Engineer: The surface our antibody Fv covers is a mostly helical patch on a DUF4332 domain-containing protein from Actinomycetota.

Target: MPSIEAIEDIGSRHQARLKAADLGSCQNLLTAGATRRGRRVISETVGVAESRVLEWVNKADLMRIRGVSTQYSALLEAVGVDSIRKLRRSRLAQLHQALLDANDSRRNPLVQRLPSHGQIKGWIGQAKRLPQLVK

Starting Fv: VH: QVQLVESGGGVVQPGRSLRLSCAASGFTFSDYVLHWVRQAPGKGLEWVAVINPESSIKYSVDSVKGRFTISRDNSKNTLFLQMNSLRAEDTAVYYCAKLLFDDDGYYSLDVWGQGTTVTVSS VL: QSVLTQPPSVSAAPGQKVTISCSGSSSNIGFYLESWYQQLPGTAPKLLIYDASKRASGIPDRFSGSKSGTSTTLGITGLQTGDEADYYCGTTHLSNFKQVFGGGTKLTVL

Structure prediction before any mutation:
């Protein structure tokens, strides 16, 4: 899994604190922040709200999906699919259309190449098979 | 009652191997992170190794890396420590321990076994 | 540097109060879950305090824990001769679950 730099919402000062705390990878951030207790410790250490930490952790969790890059993660978030839980509950045709509409409606598209119907099907399938980590 | 029982300790010469077992009862073994902790005679506690439920997270203290392997069999409710190339400094009581967790997350080692003694001497 | 420093020994009379300190280095900042263990002579350790200040099941309220910065303190009031033991502070790493123990404090009840 990538560095936490792949999570654009994390500012450089917060990135530095997370890295100093051995949470500089999305895997380590996800493992530590999977529980409410862990998110509280991160919140107190970094100096941000627990809800903000949960947003970061959910983005790291989405990156467990093979083929979901930073750009595709941003596109999923734009349509309200900001967690594995939401992705596994998505209906393929509806999600596919929503992603196309969201990217096409923008002056600056979030992705250069739109995800295919088959790619999105694969993402939903992975989300259903992956163990639920974030509580 | 929640219980952990270690076995497999003994007296062995340097360079030999032992396999420790830890039998668990009274809780859902497959849900818990488990540890080995040792205590040399007259000394403090030293963490040795950890394994998570899926065996996807395994760590050990540097002094035993390459020599000791932690493993578990969730179908038999048993934790293991394979100890190869034993040295005199590995002489200790070896405890298995369960990591406490609840709905909010993980905490500390709440259940310990009675220990099994490993003595490495010529 | 994951080092936890405790005094090697403390002593007090029955009925008195004692505190045992545990201090971490700056490299321990922010990513550990603090705990205290009691080890009676010839026995396995027992969890007393977790999450810096929560008592484990069955632990009487004369045992207490507190945290300030990178330091934690175990307090024992109404000392009894049965409290004579070794006491260890410990930390659990948040993401990898590695444990660090202090060197231990021998409590003598005189």
């Amino acid at each position: 899994m990538p560095s936490i730099e792949a999570i654009e919402d994390i500012g450089s000062r917060h990135q530095a604190r997370l890295k100093a705390a051995d949470l500089g990878s999305c895997q380590n951030l996800l493992t530590a922040g999977a529980t409410r207790r862990g998110r509280r410790v991160i919140s107190e250490t970094v100096g941000v709200a627990e809800s903000r930490v949960l947003e970061w952790v959910n983005k790291a969790d989405l990156m467990r999906i093979r083929g979901v890059s930073t750009q595709y993660s941003a596109l999923l978030e734009a349509v309200g699919v900001d967690s594995i839980r939401k992705l596994r509950r998505s209906r393929l045709a509806q999600l596919h259309q929503a992603l196309l509409d969201a990217n096409d409606s923008r002056r600056n598209p979030l992705v250069q190449r739109l995800p295919s119907h088959g790619q999105i099907k694969g993402w939903i399938g992975q989300a259903k098979r992956l163990p639920q980590l974030v509580k | 009652q929640v219980q952990l029982v270690e076995s497999g300790g003994g007296v062995v010469q340097p360079g030999r191997s032992l396999r420790l077992s830890c039998a668990a009862s009274g809780f859902t073994f497959s849900d818990y992170v488990l540890h080995w902790v040792r205590q040399a005679p007259g000394k403090g506690l030293e963490w040795v190794a950890v394994i998570n439920p899926e065996s996807s997270i395994k760590y050990s203290v540097d002094s035993v890396k390459g020599r000791f392997t932690i493993s578990r069999d969730n179908s038999k409710n048993t934790l293991f420590l394979q100890m190869n190339s034993l040295r005199a400094e590995d002489t200790a009581v070896y405890y298995c321990a369960k990591l406490l967790f609840d709905d909010d997350g993980y905490y500390s080692l709440d259940v310990w076994g009675q220990g099994t003694t490993v003595t490495v001497s010529s | 540097q994951s080092v936890l420093t405790q005094p090697p020994s403390v002593s007090a009379a029955p009925g008195q109060k004692v505190t045992i300190s545990c201090s971490g280095s700056s490299s321990n900042i922010g990513f550990y879950l603090e705990s205290w263990y009691q080890q009676l002579p010839g026995t396995a350790p027992k969890l007393l305090i977790y999450d810096a200040s929560k008592r484990a099941s069955g632990i009487p309220d004369r045992f207490s824990g507190s945290k300030s910065g990178t330091s934690t303190t175990l307090g024992i009031t109404g000392l009894q001769t049965g409290d004579e033991a070794d006491y260890y502070c410990g930390t659990t790493h948040l993401s990898n679950f590695k444990q660090v123990f202090g060197g231990g404090t021998k409590l003598t009840v005189l």

Analyst: Every structure and binding outcome here is computed, not measured. Numbering runs sequentially along each chain, and residues not marked heavy-chain or light-chain are the target's.

Engineer: The first step is light-chain L33V, D51N and L94N. The original residues respectively touch R37, form a salt bridge with it, and lie against A32, G38 and V41. Does the variant hold on as well as before?

Analyst: No, it is predicted to hold less well. No reliable pose emerges, but losing charge and hydrophobic surface may both matter.

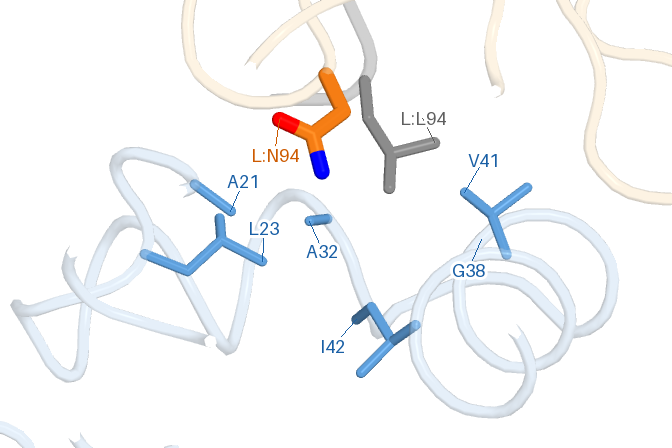
Light-chain L94N on the earlier pose near A32, G38 and V41, with the old side chain gray, the new orange and target residues blue. The close-ups each come from a single predicted structure, whose polar contacts are dashed; a bond that most other predictions lack is treated as absent in the text.

Engineer: Heavy-chain Y107H and light-chain D51S change two partners of R37, while light-chain S95Y changes a contact with T31 and A32. Would this outcompete the running best?

Analyst: No, it would be expected to lose. Its placement is uncertain; tyrosine may crowd the serine's spot, and the salt bridge's acid is gone.

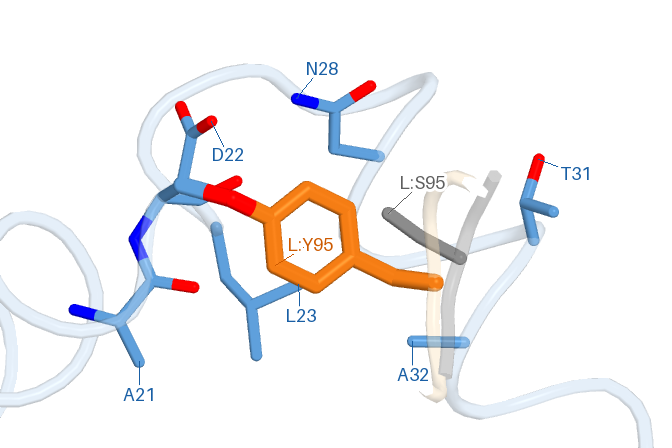
Light-chain S95Y near N28, T31 and A32.

Engineer: Heavy-chain I57 grazes T31, heavy-chain Y107 meets R37, and light-chain F31 covers A21, L23, I42 and T45. Is binding better after heavy-chain I57Y and Y107Q with light-chain F31R?

Analyst: It's predicted to be worse, with no dependable structure. Arginine probably suits that largely hydrophobic patch poorly.

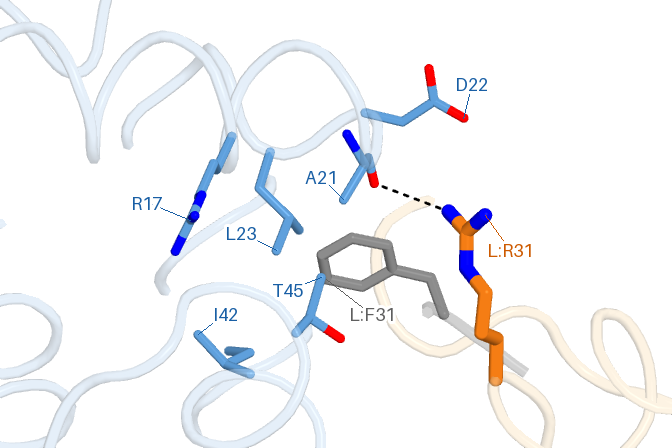
Light-chain F31R near A21, L23 and I42.

Engineer: Light-chain D51 pairs with R37, and light-chain N96 has no lasting contact. Would swapping in light-chain D51E and N96T improve our hit?

Analyst: Yes, a predicted improvement, and this becomes the running best. Glutamate keeps the salt bridge and threonine makes no steady contact, so the contacts leave the gain unexplained.

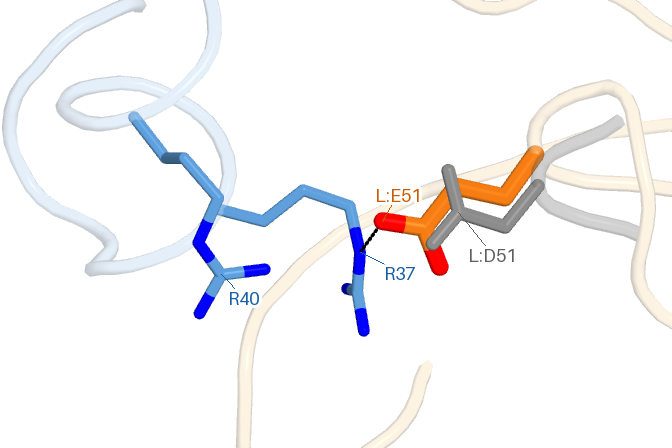
Light-chain D51E near R37 and R40.

Engineer: Heavy-chain G105 skims T35 and R37, while light-chain F31 covers the hydrophobic patch, now including L18 and V46. Does binding get worse or better with heavy-chain G105F and light-chain F31Y?

Analyst: Far worse, the prediction says, and the pose is unresolved. Replacing glycine may strain the loop, or the added hydroxyl may be costly to bury.

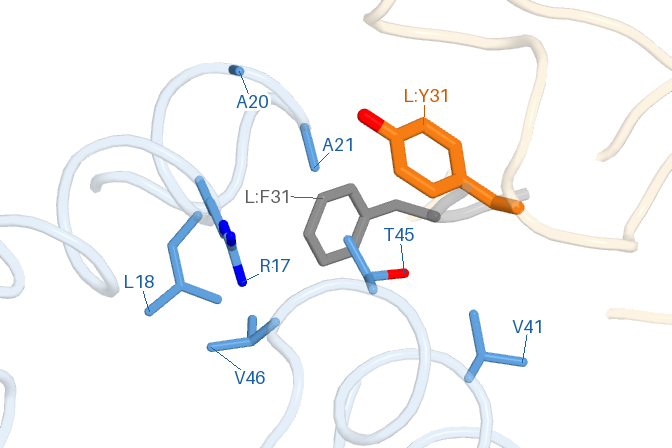
Light-chain F31Y near L18, A21 and V46.

Engineer: Heavy-chain Y107 leans on R37 and hydrogen-bonds to it; light-chain S95 sits against N28, T31 and A32. In which direction do heavy-chain Y107Q and light-chain S95M push binding?

Analyst: Sharply downward, as computed. Without a trustworthy pose, I can only suspect methionine's bulk or the missing ring.

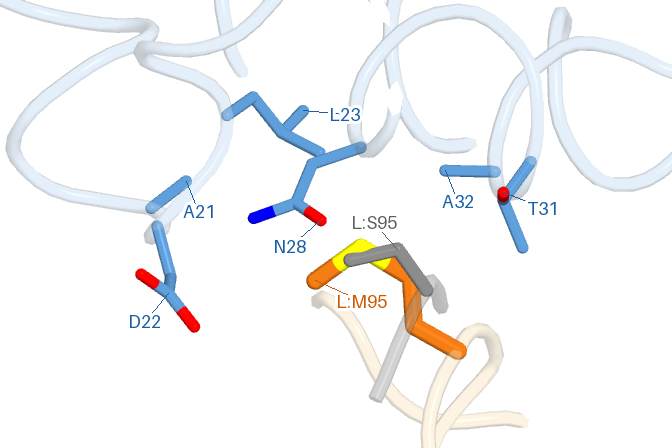
Light-chain S95M near N28, T31 and A32.

Engineer: Light-chain F31R, L33K and L94D replace contacts with the hydrophobic patch, with R37, and with A32 and V41, respectively. Does this variant hold on as well?

Analyst: No, its predicted hold is far weaker, with no settled placement. Charges likely sit badly on nonpolar surfaces, and lysine may repel R37.

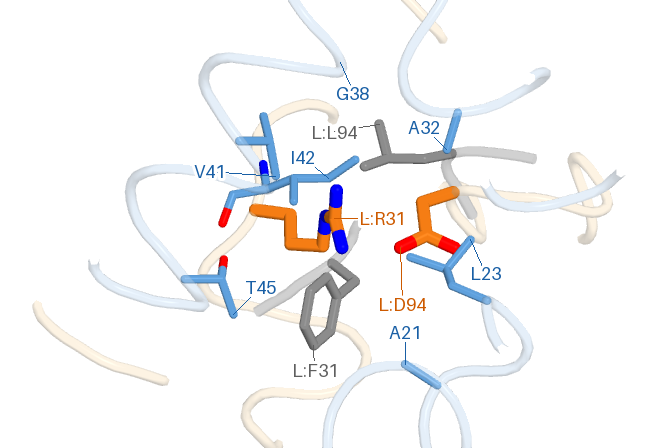
Light-chain F31R and L94D on the earlier pose near L23, A32 and V41.

Engineer: Heavy-chain D104 makes backbone hydrogen bonds with T35 and R37, and light-chain L94 rests on A32 and V41. Would heavy-chain D104H with light-chain L94E outcompete the running best?

Analyst: No, it is expected to lose heavily. The geometry is unclear, but charging the leucine's position or removing an acid near R37 could be responsible.

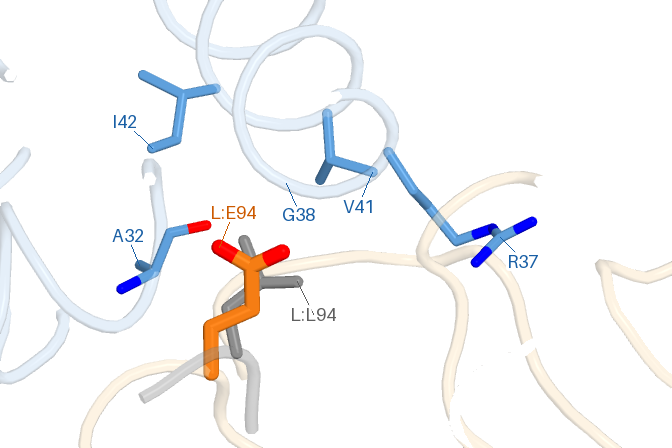
Light-chain L94E on the earlier pose near A32 and V41.

Engineer: Light-chain G30 has a backbone hydrogen bond to T45, beside light-chain F31 on the hydrophobic patch. Is binding better after light-chain G30E and F31M, or not?

Analyst: Not better; it is predicted to be about unchanged, so the running best stays. Glutamate grazes V41 and T45, and methionine touches A21 and L23. Light-chain H93 loses its bond to A21, while T31 trades light-chain S95 for heavy-chain I57. The patch apparently does not require an aromatic ring.

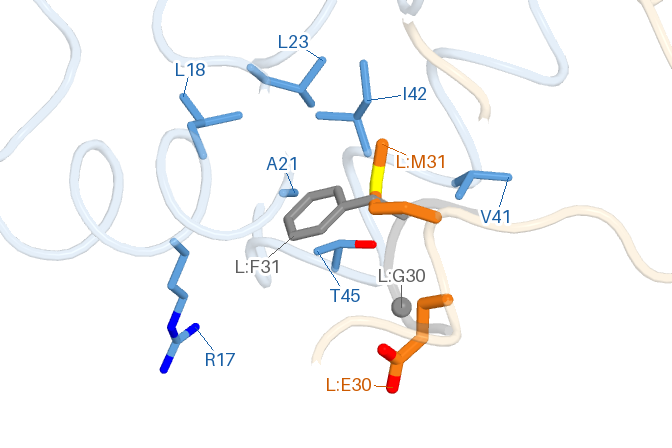
Light-chain G30E and F31M near A21, L23 and T45.

Engineer: Heavy-chain F101 brushes K135, light-chain F31 covers the patch, and light-chain S95 meets N28, T31 and A32. Would swapping in heavy-chain F101N with light-chain F31V and S95G improve our hit?

Analyst: Yes, a large predicted improvement, and all three carry forward. Valine nestles against L23, V41 and I42, glycine only skims the target, and asparagine has no stable contact. Heavy-chain Y59 gains a hydrogen bond to N28, while heavy-chain Y107 stops leaning on R37. Smaller side chains may let the loops seat better, though no single mutation can take the credit.

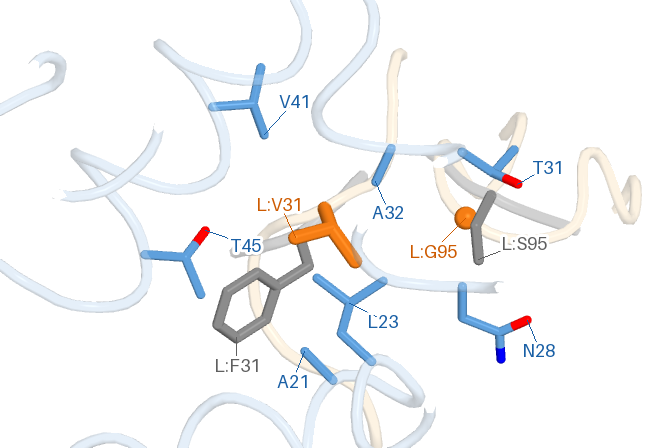
Light-chain F31V and S95G near L23, N28 and V41.

Engineer: Light-chain E51 lies against R37 in a salt bridge, and light-chain G95 skims L23, N28, T31 and A32. Does binding get worse or better with light-chain E51D and G95S?

Analyst: Far worse, by prediction. Aspartate keeps the bridge, and serine presses on N28, T31 and A32. Heavy-chain Y59 loses N28, and the heavy-chain CDR3 trades T35 contacts for R37 and K135. Serine may act as a wedge, although this step cannot separate the two mutations.

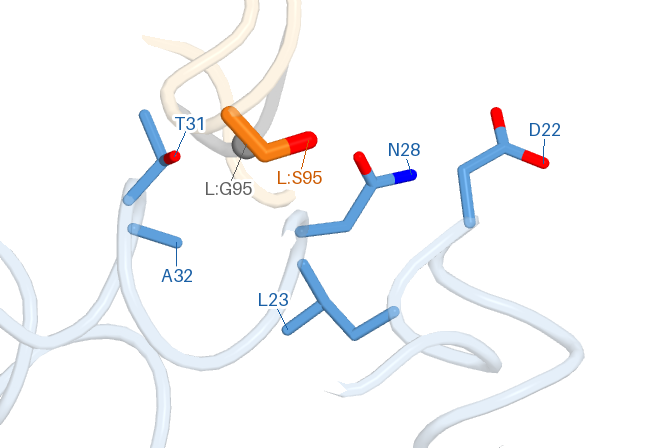
Light-chain G95S near N28, T31 and A32.

Engineer: Heavy-chain I57 touches Q27, light-chain V31 meets L23, V41 and I42, and light-chain G95 skims the surface. Which way do heavy-chain I57L and light-chain V31A and G95S push binding?

Analyst: Steeply downward in the prediction, with no convincing pose. Alanine may underfill the patch while serine crowds its own site.

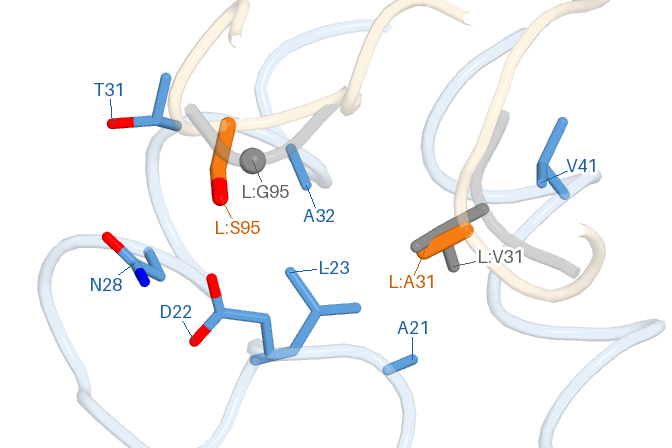
Light-chain V31A and G95S near L23, T31 and V41.

Engineer: Take just light-chain V31A and G95S, changing those same light-chain contacts. Does that hold on as well as the running best?

Analyst: No, its computed hold is far weaker, so the drop does not require heavy-chain I57L. Alanine only grazes A21, V41 and T45, and serine again presses on N28, T31 and A32. Heavy-chain Y59 loses N28 and heavy-chain Y106 loses T35. The same size mismatch seems plausible.

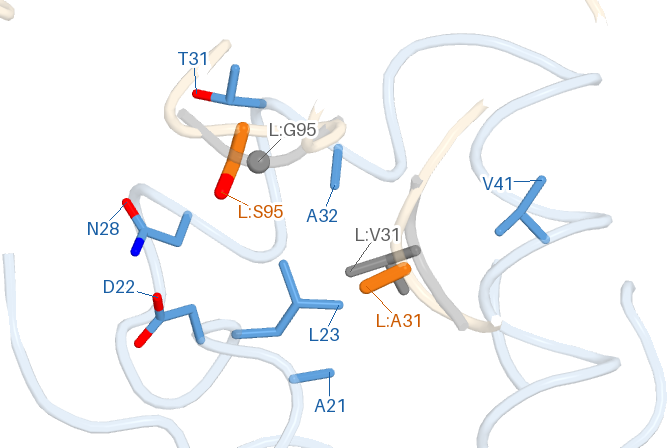
Light-chain V31A and G95S near A21, N28 and V41.

Engineer: Heavy-chain I57L changes the Q27 contact, and light-chain E51D changes R37's salt-bridge partner. Would this pair outcompete the running best?

Analyst: Yes, it is expected to, and it becomes the running best. Both contacts persist. Heavy-chain D103 gains K135, heavy-chain Y106 moves from T35 to R37, and heavy-chain Y59 and D104 lose their bonds to N28 and T35. Those shifts also accompany light-chain E51D with G95S, so they don't explain this gain, and serine looks the likelier cause of that earlier loss.

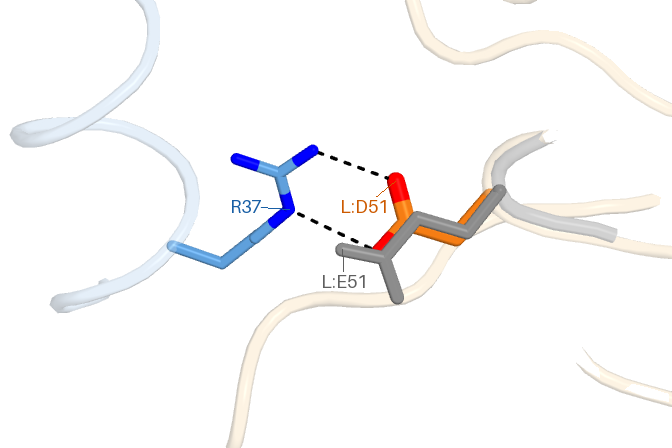
Light-chain E51D near R37.

Engineer: Heavy-chain L57 rests on Q27, heavy-chain Y107 brushes T35, and light-chain I29 touches A20. Is binding better after heavy-chain L57D and Y107I with light-chain I29W?

Analyst: It's worse, as modelled. Aspartate hardly reaches Q27, and the other two make no steady contact. Lost packing at the rim may account for it.

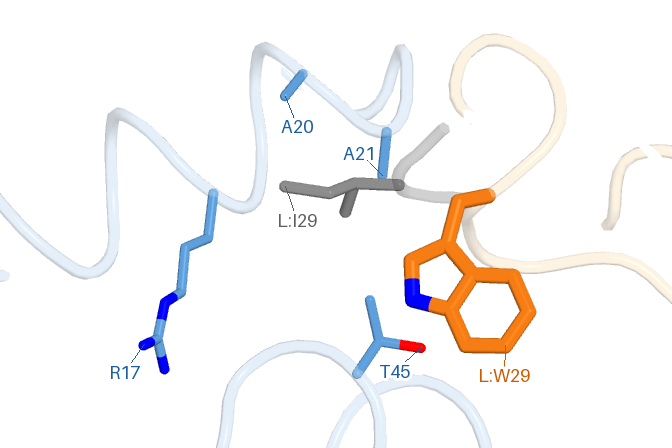
Light-chain I29W near R17, A20 and A21.

Engineer: Heavy-chain Y107N changes that faint T35 contact, and light-chain G30T changes the residue bonded to T45. Would this swap improve our hit?

Analyst: No, a predicted setback. Asparagine brushes R37, and threonine grazes V41 and T45 without the hydrogen bond. Heavy-chain D102, D104 and G105 gain R37 contacts, which seemingly cannot offset that bond and the packing lost by heavy-chain D103 and Y106.

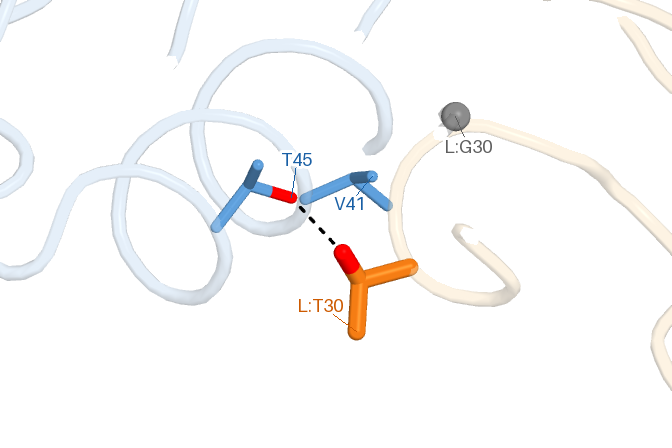
Light-chain G30T near V41 and T45, with the old binder laid onto the new pose.

Engineer: Which design ranks highest overall?

Analyst: The one with heavy-chain I57L and F101N and light-chain F31V, S95G and N96T. It is predicted to bind far better than the start, with a confidently modelled interface.

Its sequence: VH: QVQLVESGGGVVQPGRSLRLSCAASGFTFSDYVLHWVRQAPGKGLEWVAVINPESSLKYSVDSVKGRFTISRDNSKNTLFLQMNSLRAEDTAVYYCAKLLNDDDGYYSLDVWGQGTTVTVSS VL: QSVLTQPPSVSAAPGQKVTISCSGSSSNIGVYLESWYQQLPGTAPKLLIYDASKRASGIPDRFSGSKSGTSTTLGITGLQTGDEADYYCGTTHLGTFKQVFGGGTKLTVL

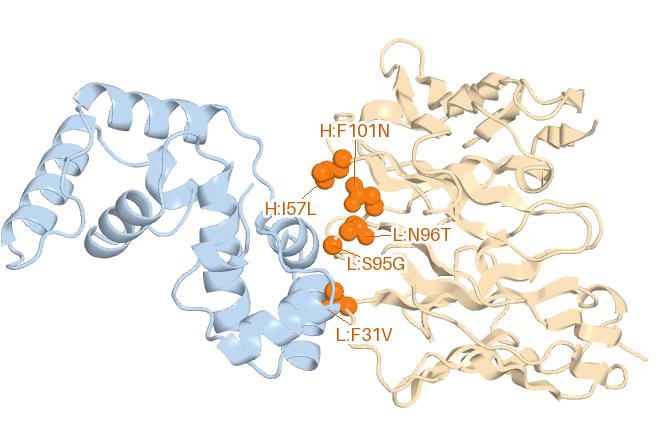
The final complex, with the target pale blue, the binder pale orange and side chains that differ from the start as orange spheres.

Engineer: What does this target want from a binder?

Analyst: The predictions favor a compact hydrophobic side chain, light-chain V31, on L23, V41, I42 and T45, with light-chain L94 on A32 and V41. They favor glycine at light-chain 95, and keeping light-chain G30's backbone bond to T45. R37 takes either acid at light-chain 51, with heavy-chain Y106 alongside. Around these, heavy-chain L57 and D103 meet Q27 and K135, while light-chain I29, H93 and F97 meet A20, A21 and T31.

The mutations come in groups, so individual blame is tentative. Still, the predictions argue against charge or alanine at light-chain 31, polar replacements at light-chain 94, added bulk at light-chain 95, and neutralizing light-chain 51.